The starting design is a 79-residue minibinder that rests two helices and their neighbouring loops against an acyl carrier protein from an unclassified Solwaraspora.

Target sequence: MPTFTVDDLGALLGEVAGEATGPGPAAADTSYADLGYDSLALLEVSVRVRQTLGVEVPEAAVAVTATPAQTVAQINEILANPPVSAA

Starting design: SPLNIPAKDRTPEDQIEVMLILLRLMEKEGMKVGHYGGYLEQWEIEVRESAKKRGLNPEDYKPYIDEAKKEFEEIKAAQ

A model of the two together, with the target as the first chain:
């Protein structure tokens, strides 16, 4: 079963920041605030994740205090355990 | 579209327009905007700081910030 990766997230982060690529695996444990992302950029990423994967990521997993590794972990957990209330 | 402007290059006007675009996209995608109130709160700070760094008066942006907050509350109330 395919999973979402730090590199997949990095591509989205790069698009939002206007950079060729976002943070890679070596930066996966650095907070978004320390990587230079603001809350507007992270909301944009959250919308992009919803559009591409159909996943609504909790705000805490994509807050400026969160890390890319935490975001990836949360996305993969949701993909593995989809909400049962949706049709 | 200001979505194509890198986050680091966005003016306060761009930051406001992007928030309005994102709120409408969230509504379209069926996202619960109430789950994202913390972003709206921090975004206001970010707009005001962006204005200050550019030598602009942050209070000039208050009506536009308030407009985005009103749209957020209208979408939330409808959900």
């Amino acid at each position: 079963m395919p999973t979402f990766t730090v590199d997949d997230l990095g591509a989205l982060l790069g698009e939002v920041a206007g950079e060729a690529t976002g943070p890679g695996p070596a930066a996966a444990d650095t907070s978004y605030a320390d990587l230079g992302y603001d809350s507007l950029a992270l909301l944009e990423v959250s919308v992009r994740v919803r559009q591409t994967l159909g996943v609504e990521v909790p705000e805490a997993a994509v807050a400026v205090t969160a890390t890319p590794a935490q975001t990836v972990a949360q996305i993969n957990e949701i993909l593995a355990n989809p909400p049962v209330s949706a049709a | 579209s200001p979505l194509n402007i890198p986050a680091k290059d966005r003016t306060p006007e761009d930051q406001i327009e992007v928030m309005l675009i994102l709120l409408r996209l969230m509504e379209k995608e069926g996202m619960k905007v109430g789950h994202y109130g913390g972003y709206l709160e921090q975004w206001e700070i970010e707009v005001r700081e962006s204005a200050k760094k550019r030598g602009l008066n942050p209070e000039d942006y208050k009506p536009y910030i308030d407009e985005a907050k009103k749209e957020f509350e209208e979408i939330k109330a409808a959900q």

All structures and binding changes here come from a model's prediction and assessment of each variant's interface, not from measurement.

The binder's first helix lays V18, M19, L22, L25 and M26 along a hydrophobic strip formed by target L40, L43 and V47. Its second helix runs from Y36, beside target E56, to E46, beside target D38 and S39. Every mutation is in the binder, and each mutant is made from and compared with the running best, initially this design.

What happens with R10H and W43V, when binder R10 forms a salt bridge with target E44 and binder W43 lies against target L40? Predicted binding is about the same, and the starting design stays. The histidine finds no steady partner, while the valine still meets L40, suggesting that neither this salt bridge nor the large ring is essential.

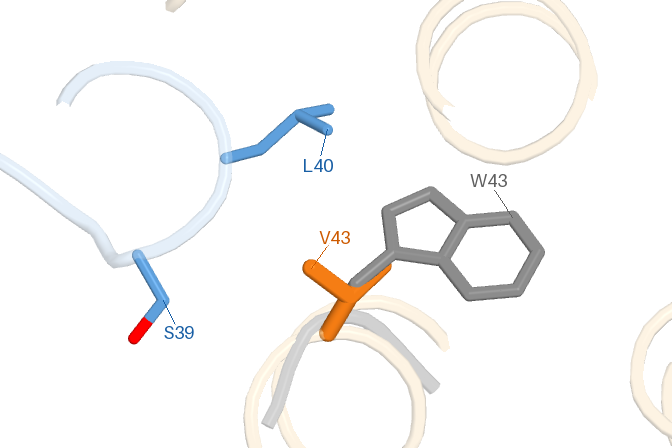
W43V is shown by target S39 and L40, with the old side chain gray, the new one orange and target residues blue. In every panel, a dashed line is a polar contact in that particular model; the text counts only contacts that most of the models share.

How about P6E with Y36I? The proline touches target G18, and the tyrosine contacts target L43 and hydrogen-bonds to target E56 and the V57 backbone. The model finds this mutant far less likely to bind and cannot place it reliably. Isoleucine lacks tyrosine's reach and hydroxyl, a plausible cause, though P6E also adds negative charge near an acidic target.

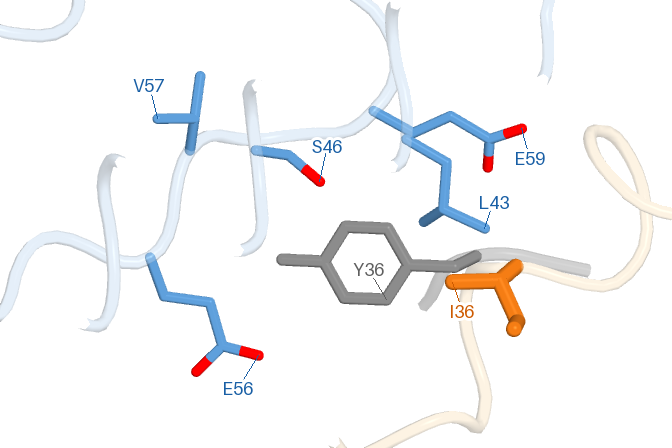
Y36I is shown with target L43, E56, V57 and E59.

What do M19D and E46N do, given that the methionine covers target L40 and L43 and the glutamate hydrogen-bonds to target S39 and the backbone of S39 and L40? The modelled interface deteriorates sharply, leaving no dependable arrangement. Burying aspartate against leucines is probably costly, and asparagine may be too short to preserve the glutamate's bonds.

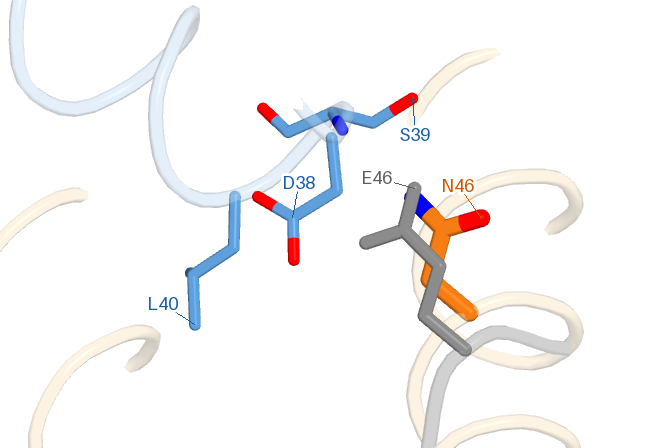
E46N is laid onto the earlier design's pose, beside target D38, S39 and L40.

What if Y39A removes a ring that lies among target S39, L42, L43 and E59 and hydrogen-bonds to the target V62 backbone? The modelled interface improves, making this the running best. The alanine's backbone bonds to target S39 and E59. Binder M31 gains contact with target S46, and the binder W43 backbone bonds to target S39, while binder Y36 gains contact with target E59 but loses its bond to E56. A smaller residue may let the surrounding binder settle more comfortably.

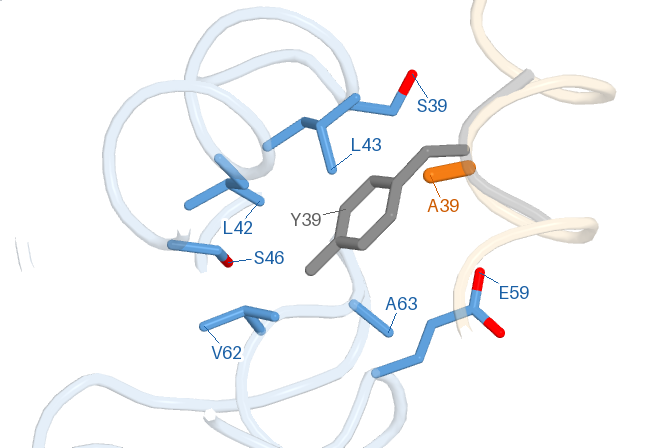
Y39A is shown among target S39, L42, L43, E59 and V62.

How does the design take L25T and H35K, where the leucine touches target V47 and the histidine hydrogen-bonds to target E56? The pair is expected to hurt binding and is dropped. Threonine still meets V47, but lysine only grazes target E56 and E59, and binder M31 and Y36 lose some packing. Poorer hydrophobic cover of V47 could contribute, though either mutation may be responsible.

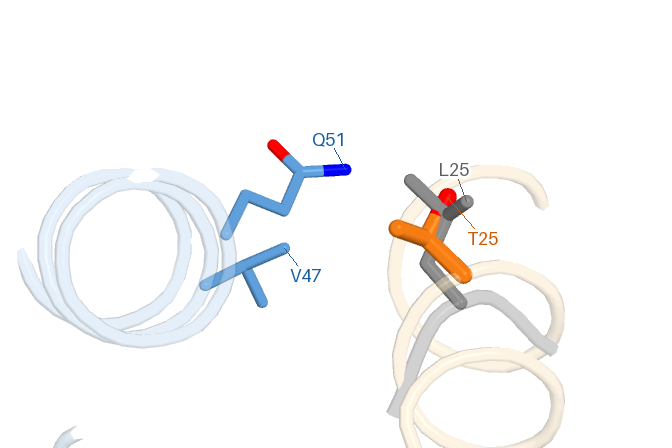
L25T is shown beside target V47 and Q51.

What follows when R10K and E46H replace the arginine paired with target E44 and the glutamate bonded to target S39 and L40? Binding becomes less likely, by the model. Lysine merely brushes target L40, and histidine rests against target D38 without the former hydrogen bonds. Since the first mutant tolerates losing the arginine, E46H is the likelier cause.

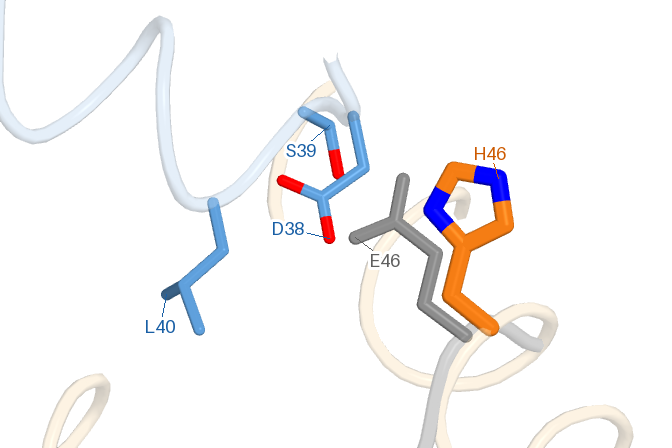
E46H is shown with target D38, S39 and L40.

And if W43E and E46N move the glutamate one helical turn, from its place by target S39 to the tryptophan's place on target L40? The modelled interface deteriorates greatly. The new glutamate bonds to S39 and the L40 backbone but sits near negatively charged target D38. The asparagine hardly engages, and binder M19 loses target L43. Apparently, similar bonds from another position cannot replace the original arrangement.

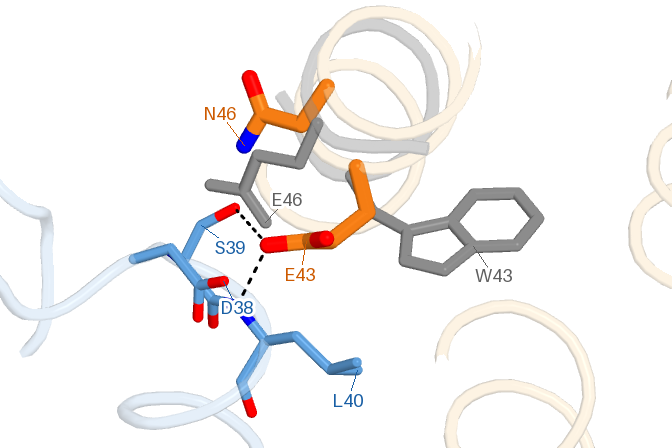
W43E and E46N are shown by target D38, S39 and L40.

Does K32Q matter, at a loop residue whose backbone hydrogen-bonds to target E56? Predicted binding is essentially unchanged, so the running best still carries only Y39A. Glutamine makes the same bond, as one might expect when a contact uses the main chain.

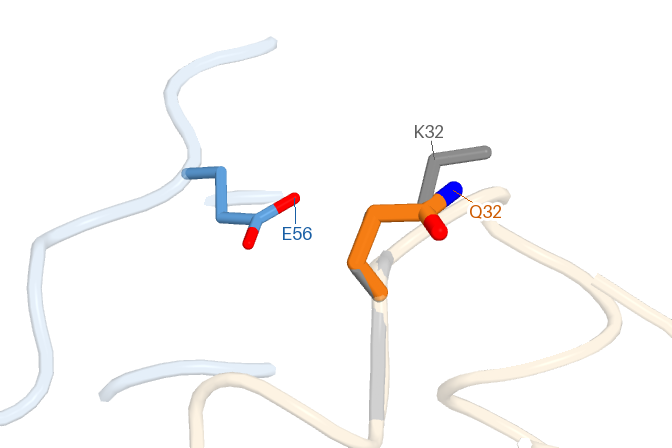
K32Q is shown next to target E56.

What does L25Y alone do to the leucine's fit against target V47? By the model, this mutant is less likely to bind. Tyrosine still touches V47, so the contacts do not explain the decline.

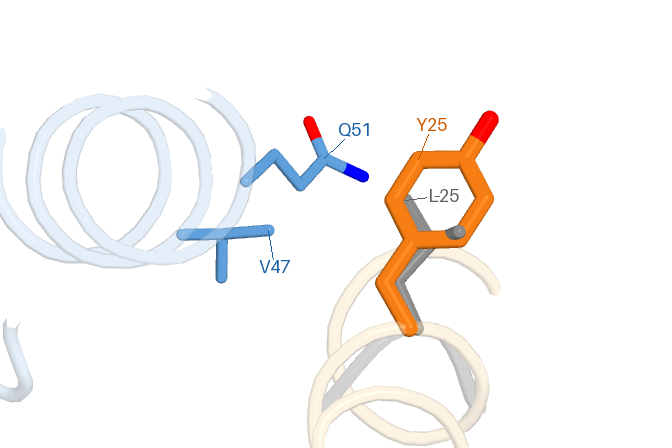
L25Y is shown beside target V47 and Q51.

What about D9Q, at a loop position with no steady target contact, together with H35S, which replaces the histidine bonded to target E56? The pair is expected to help binding, and both join the running best. Glutamine still has no steady partner and serine only skims target E59, but binder Y36 recovers its hydrogen bond to target E56. Serine may leave the tyrosine more room, or removing aspartate may ease repulsion from the acidic target.

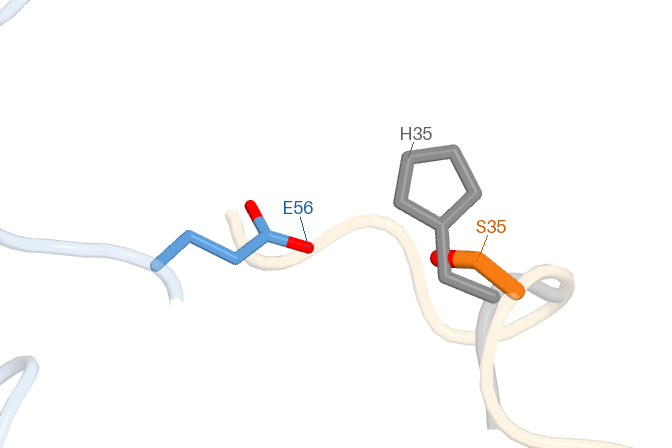
H35S is shown near target E56.

How do E29K and G38W fare, when the glutamate lies against target R50 and Q51, its backbone bonded to R50, and the glycine's backbone bonds to target E59? Binding is far less likely, according to the model. Both backbone bonds disappear, with lysine scarcely reaching Q51 and tryptophan leaning on target E59 and V62. Binder Y36 and W43 also lose hydrogen bonds, so the bulky ring may be displacing the second helix.

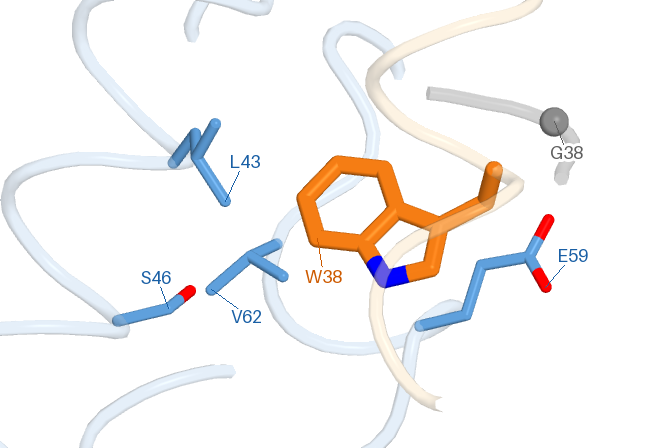
G38W is shown among target L43, S46, E59 and V62.

What comes of L3K and L22R, replacing one leucine that grazes target E44 and another that sits against target L43, E44 and V47? They are expected to hurt binding severely, and the model settles on no trustworthy placement. Although the target is acidic, binder position 22 faces its hydrophobic strip, where burying a charge probably costs more than attraction repays.

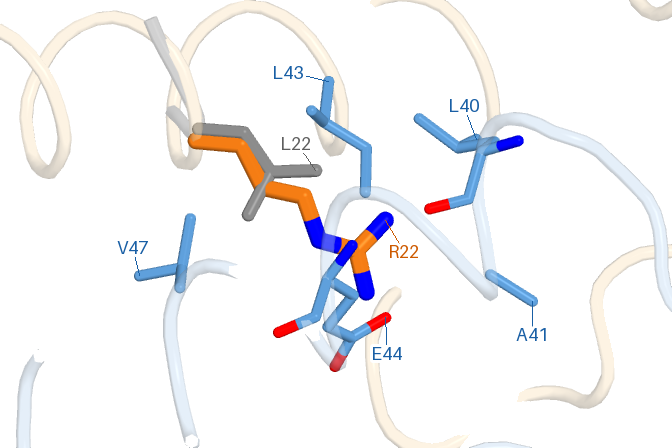
L22R is laid onto the earlier design's pose, near target L40, L43, E44 and V47.

What if G38H and E46V alter the glycine bonded to target E59 and the glutamate bonded to target S39 and L40? The modelled interface deteriorates. The histidine's backbone bonds to S39 instead, and valine touches L40, while binder Q15, V18 and M19 all lose that leucine. The binder appears to shift, perhaps because valine cannot supply the anchoring hydrogen bonds.

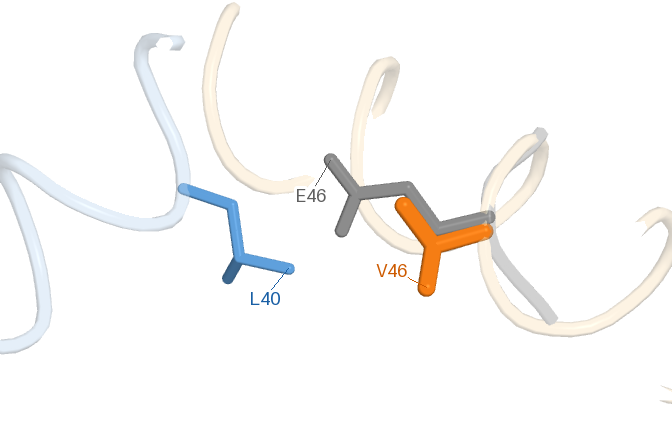
E46V is shown by target L40, with the old binder laid onto the new pose.

How does the model respond to A7G and E46R, given that the alanine touches target V16 and shares a backbone bond with it, and the glutamate sits near like-charged target D38? It finds binding far less likely. Glycine keeps the backbone bond and arginine forms a salt bridge with D38, yet the glutamate's hydrogen bonds vanish, and binder Q15, V18 and M19 again leave target L40. An attractive charge pair seems a poor trade for that network.

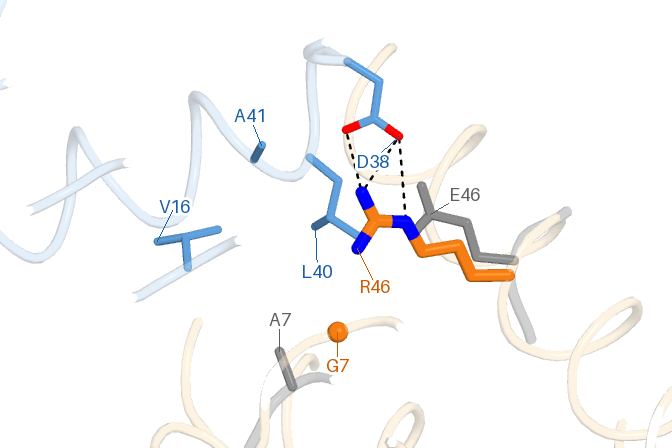
E46R and A7G are shown with target V16, D38, L40 and A41, the old binder laid onto the new pose.

What changes with I5M and V18L, where the isoleucine has no steady target contact and the valine touches target L40? The modelled interface improves, and both mutations enter the running best. Leucine keeps the L40 contact, while methionine bonds backbone to backbone with target V16. Binder S1 and P2 now engage target E44, and binder L3 meets V16. In exchange, binder P6, R10 and L22 lose target G18, E44 and L43, respectively. A better-seated N-terminal loop or fuller cover of L40 could explain the gain.

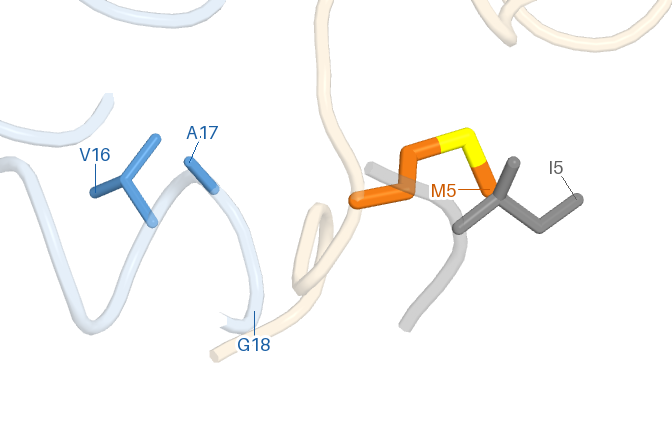
I5M is shown by target V16, A17 and G18, with the old binder laid onto the new pose.

Where do M26W and K32M lead, when the methionine touches target L43 and the lysine's backbone bonds to target E56? Together they are expected to hurt binding. The backbone bond survives, and tryptophan contacts target L43 and V47 and hydrogen-bonds to target S46. However, binder Y36 loses its packing on L43 and its bond to E56, suggesting that the larger ring gains contacts at a neighbour's expense.

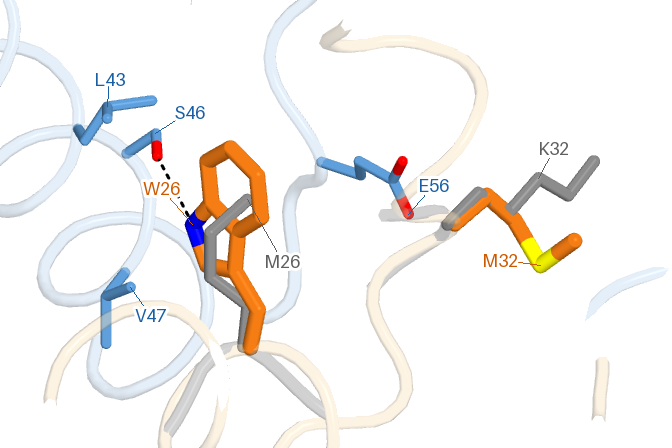
M26W and K32M are shown with target L43, S46, V47 and E56.

What results from M5I and A39M, replacing the methionine bonded to target V16 and the alanine that touches target L43 and bonds to target E59? The mutant is less likely to bind, by the model. The new methionine reaches target S39, L42, L43, E59 and V62, but isoleucine loses the V16 bond, and binder S1, P2 and L3 give up their recent gains. Both a loosened loop and renewed bulk at binder position 39 may contribute.

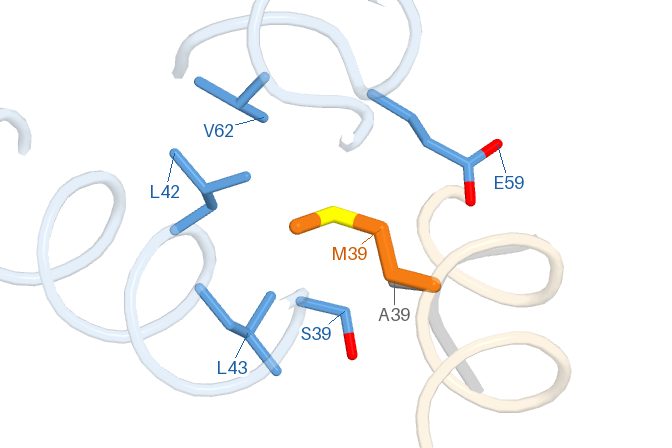
A39M is shown among target S39, L42, L43, E59 and V62.

The best design overall carries I5M, D9Q, V18L, H35S and Y39A. Its interface is confidently predicted, and the model finds it far more likely to bind than the starting design.

Final design: SPLNMPAKQRTPEDQIELMLILLRLMEKEGMKVGSYGGALEQWEIEVRESAKKRGLNPEDYKPYIDEAKKEFEEIKAAQ

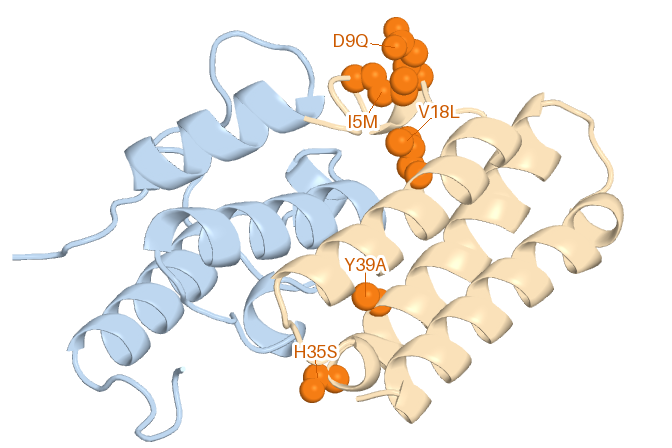
The whole final complex shows the target in pale blue and the binder in pale orange, with side chains that differ from the start as orange spheres.

The predictions favor a binder that covers target L40, L43 and V47 with medium-sized hydrophobic side chains, here binder L18, M19, L22, L25 and M26. Mutants with a charge at binder position 19 or 22 fare far worse, and those with a large ring at 25 or 26 also decline, although only L25Y is tested alone.

Around that strip, they favor well-placed hydrogen bonds, from binder Y36 to target E56 and V57 and from binder E46 to target S39. Every mutant replacing that glutamate does worse despite nearby target D38, though each carries a second mutation. Small residues suit the second helix, with alanine at binder position 39 best supported and glycine at 38 and serine at 35 suggested by paired mutations. The favored N-terminal loop lies along target V16 and E44, with binder R10 paired to target D38, while binder position 32 bonds through its backbone and accepts lysine or glutamine. The changes to avoid are those that bury a charge in the hydrophobic strip or add local contacts while dislodging their neighbours.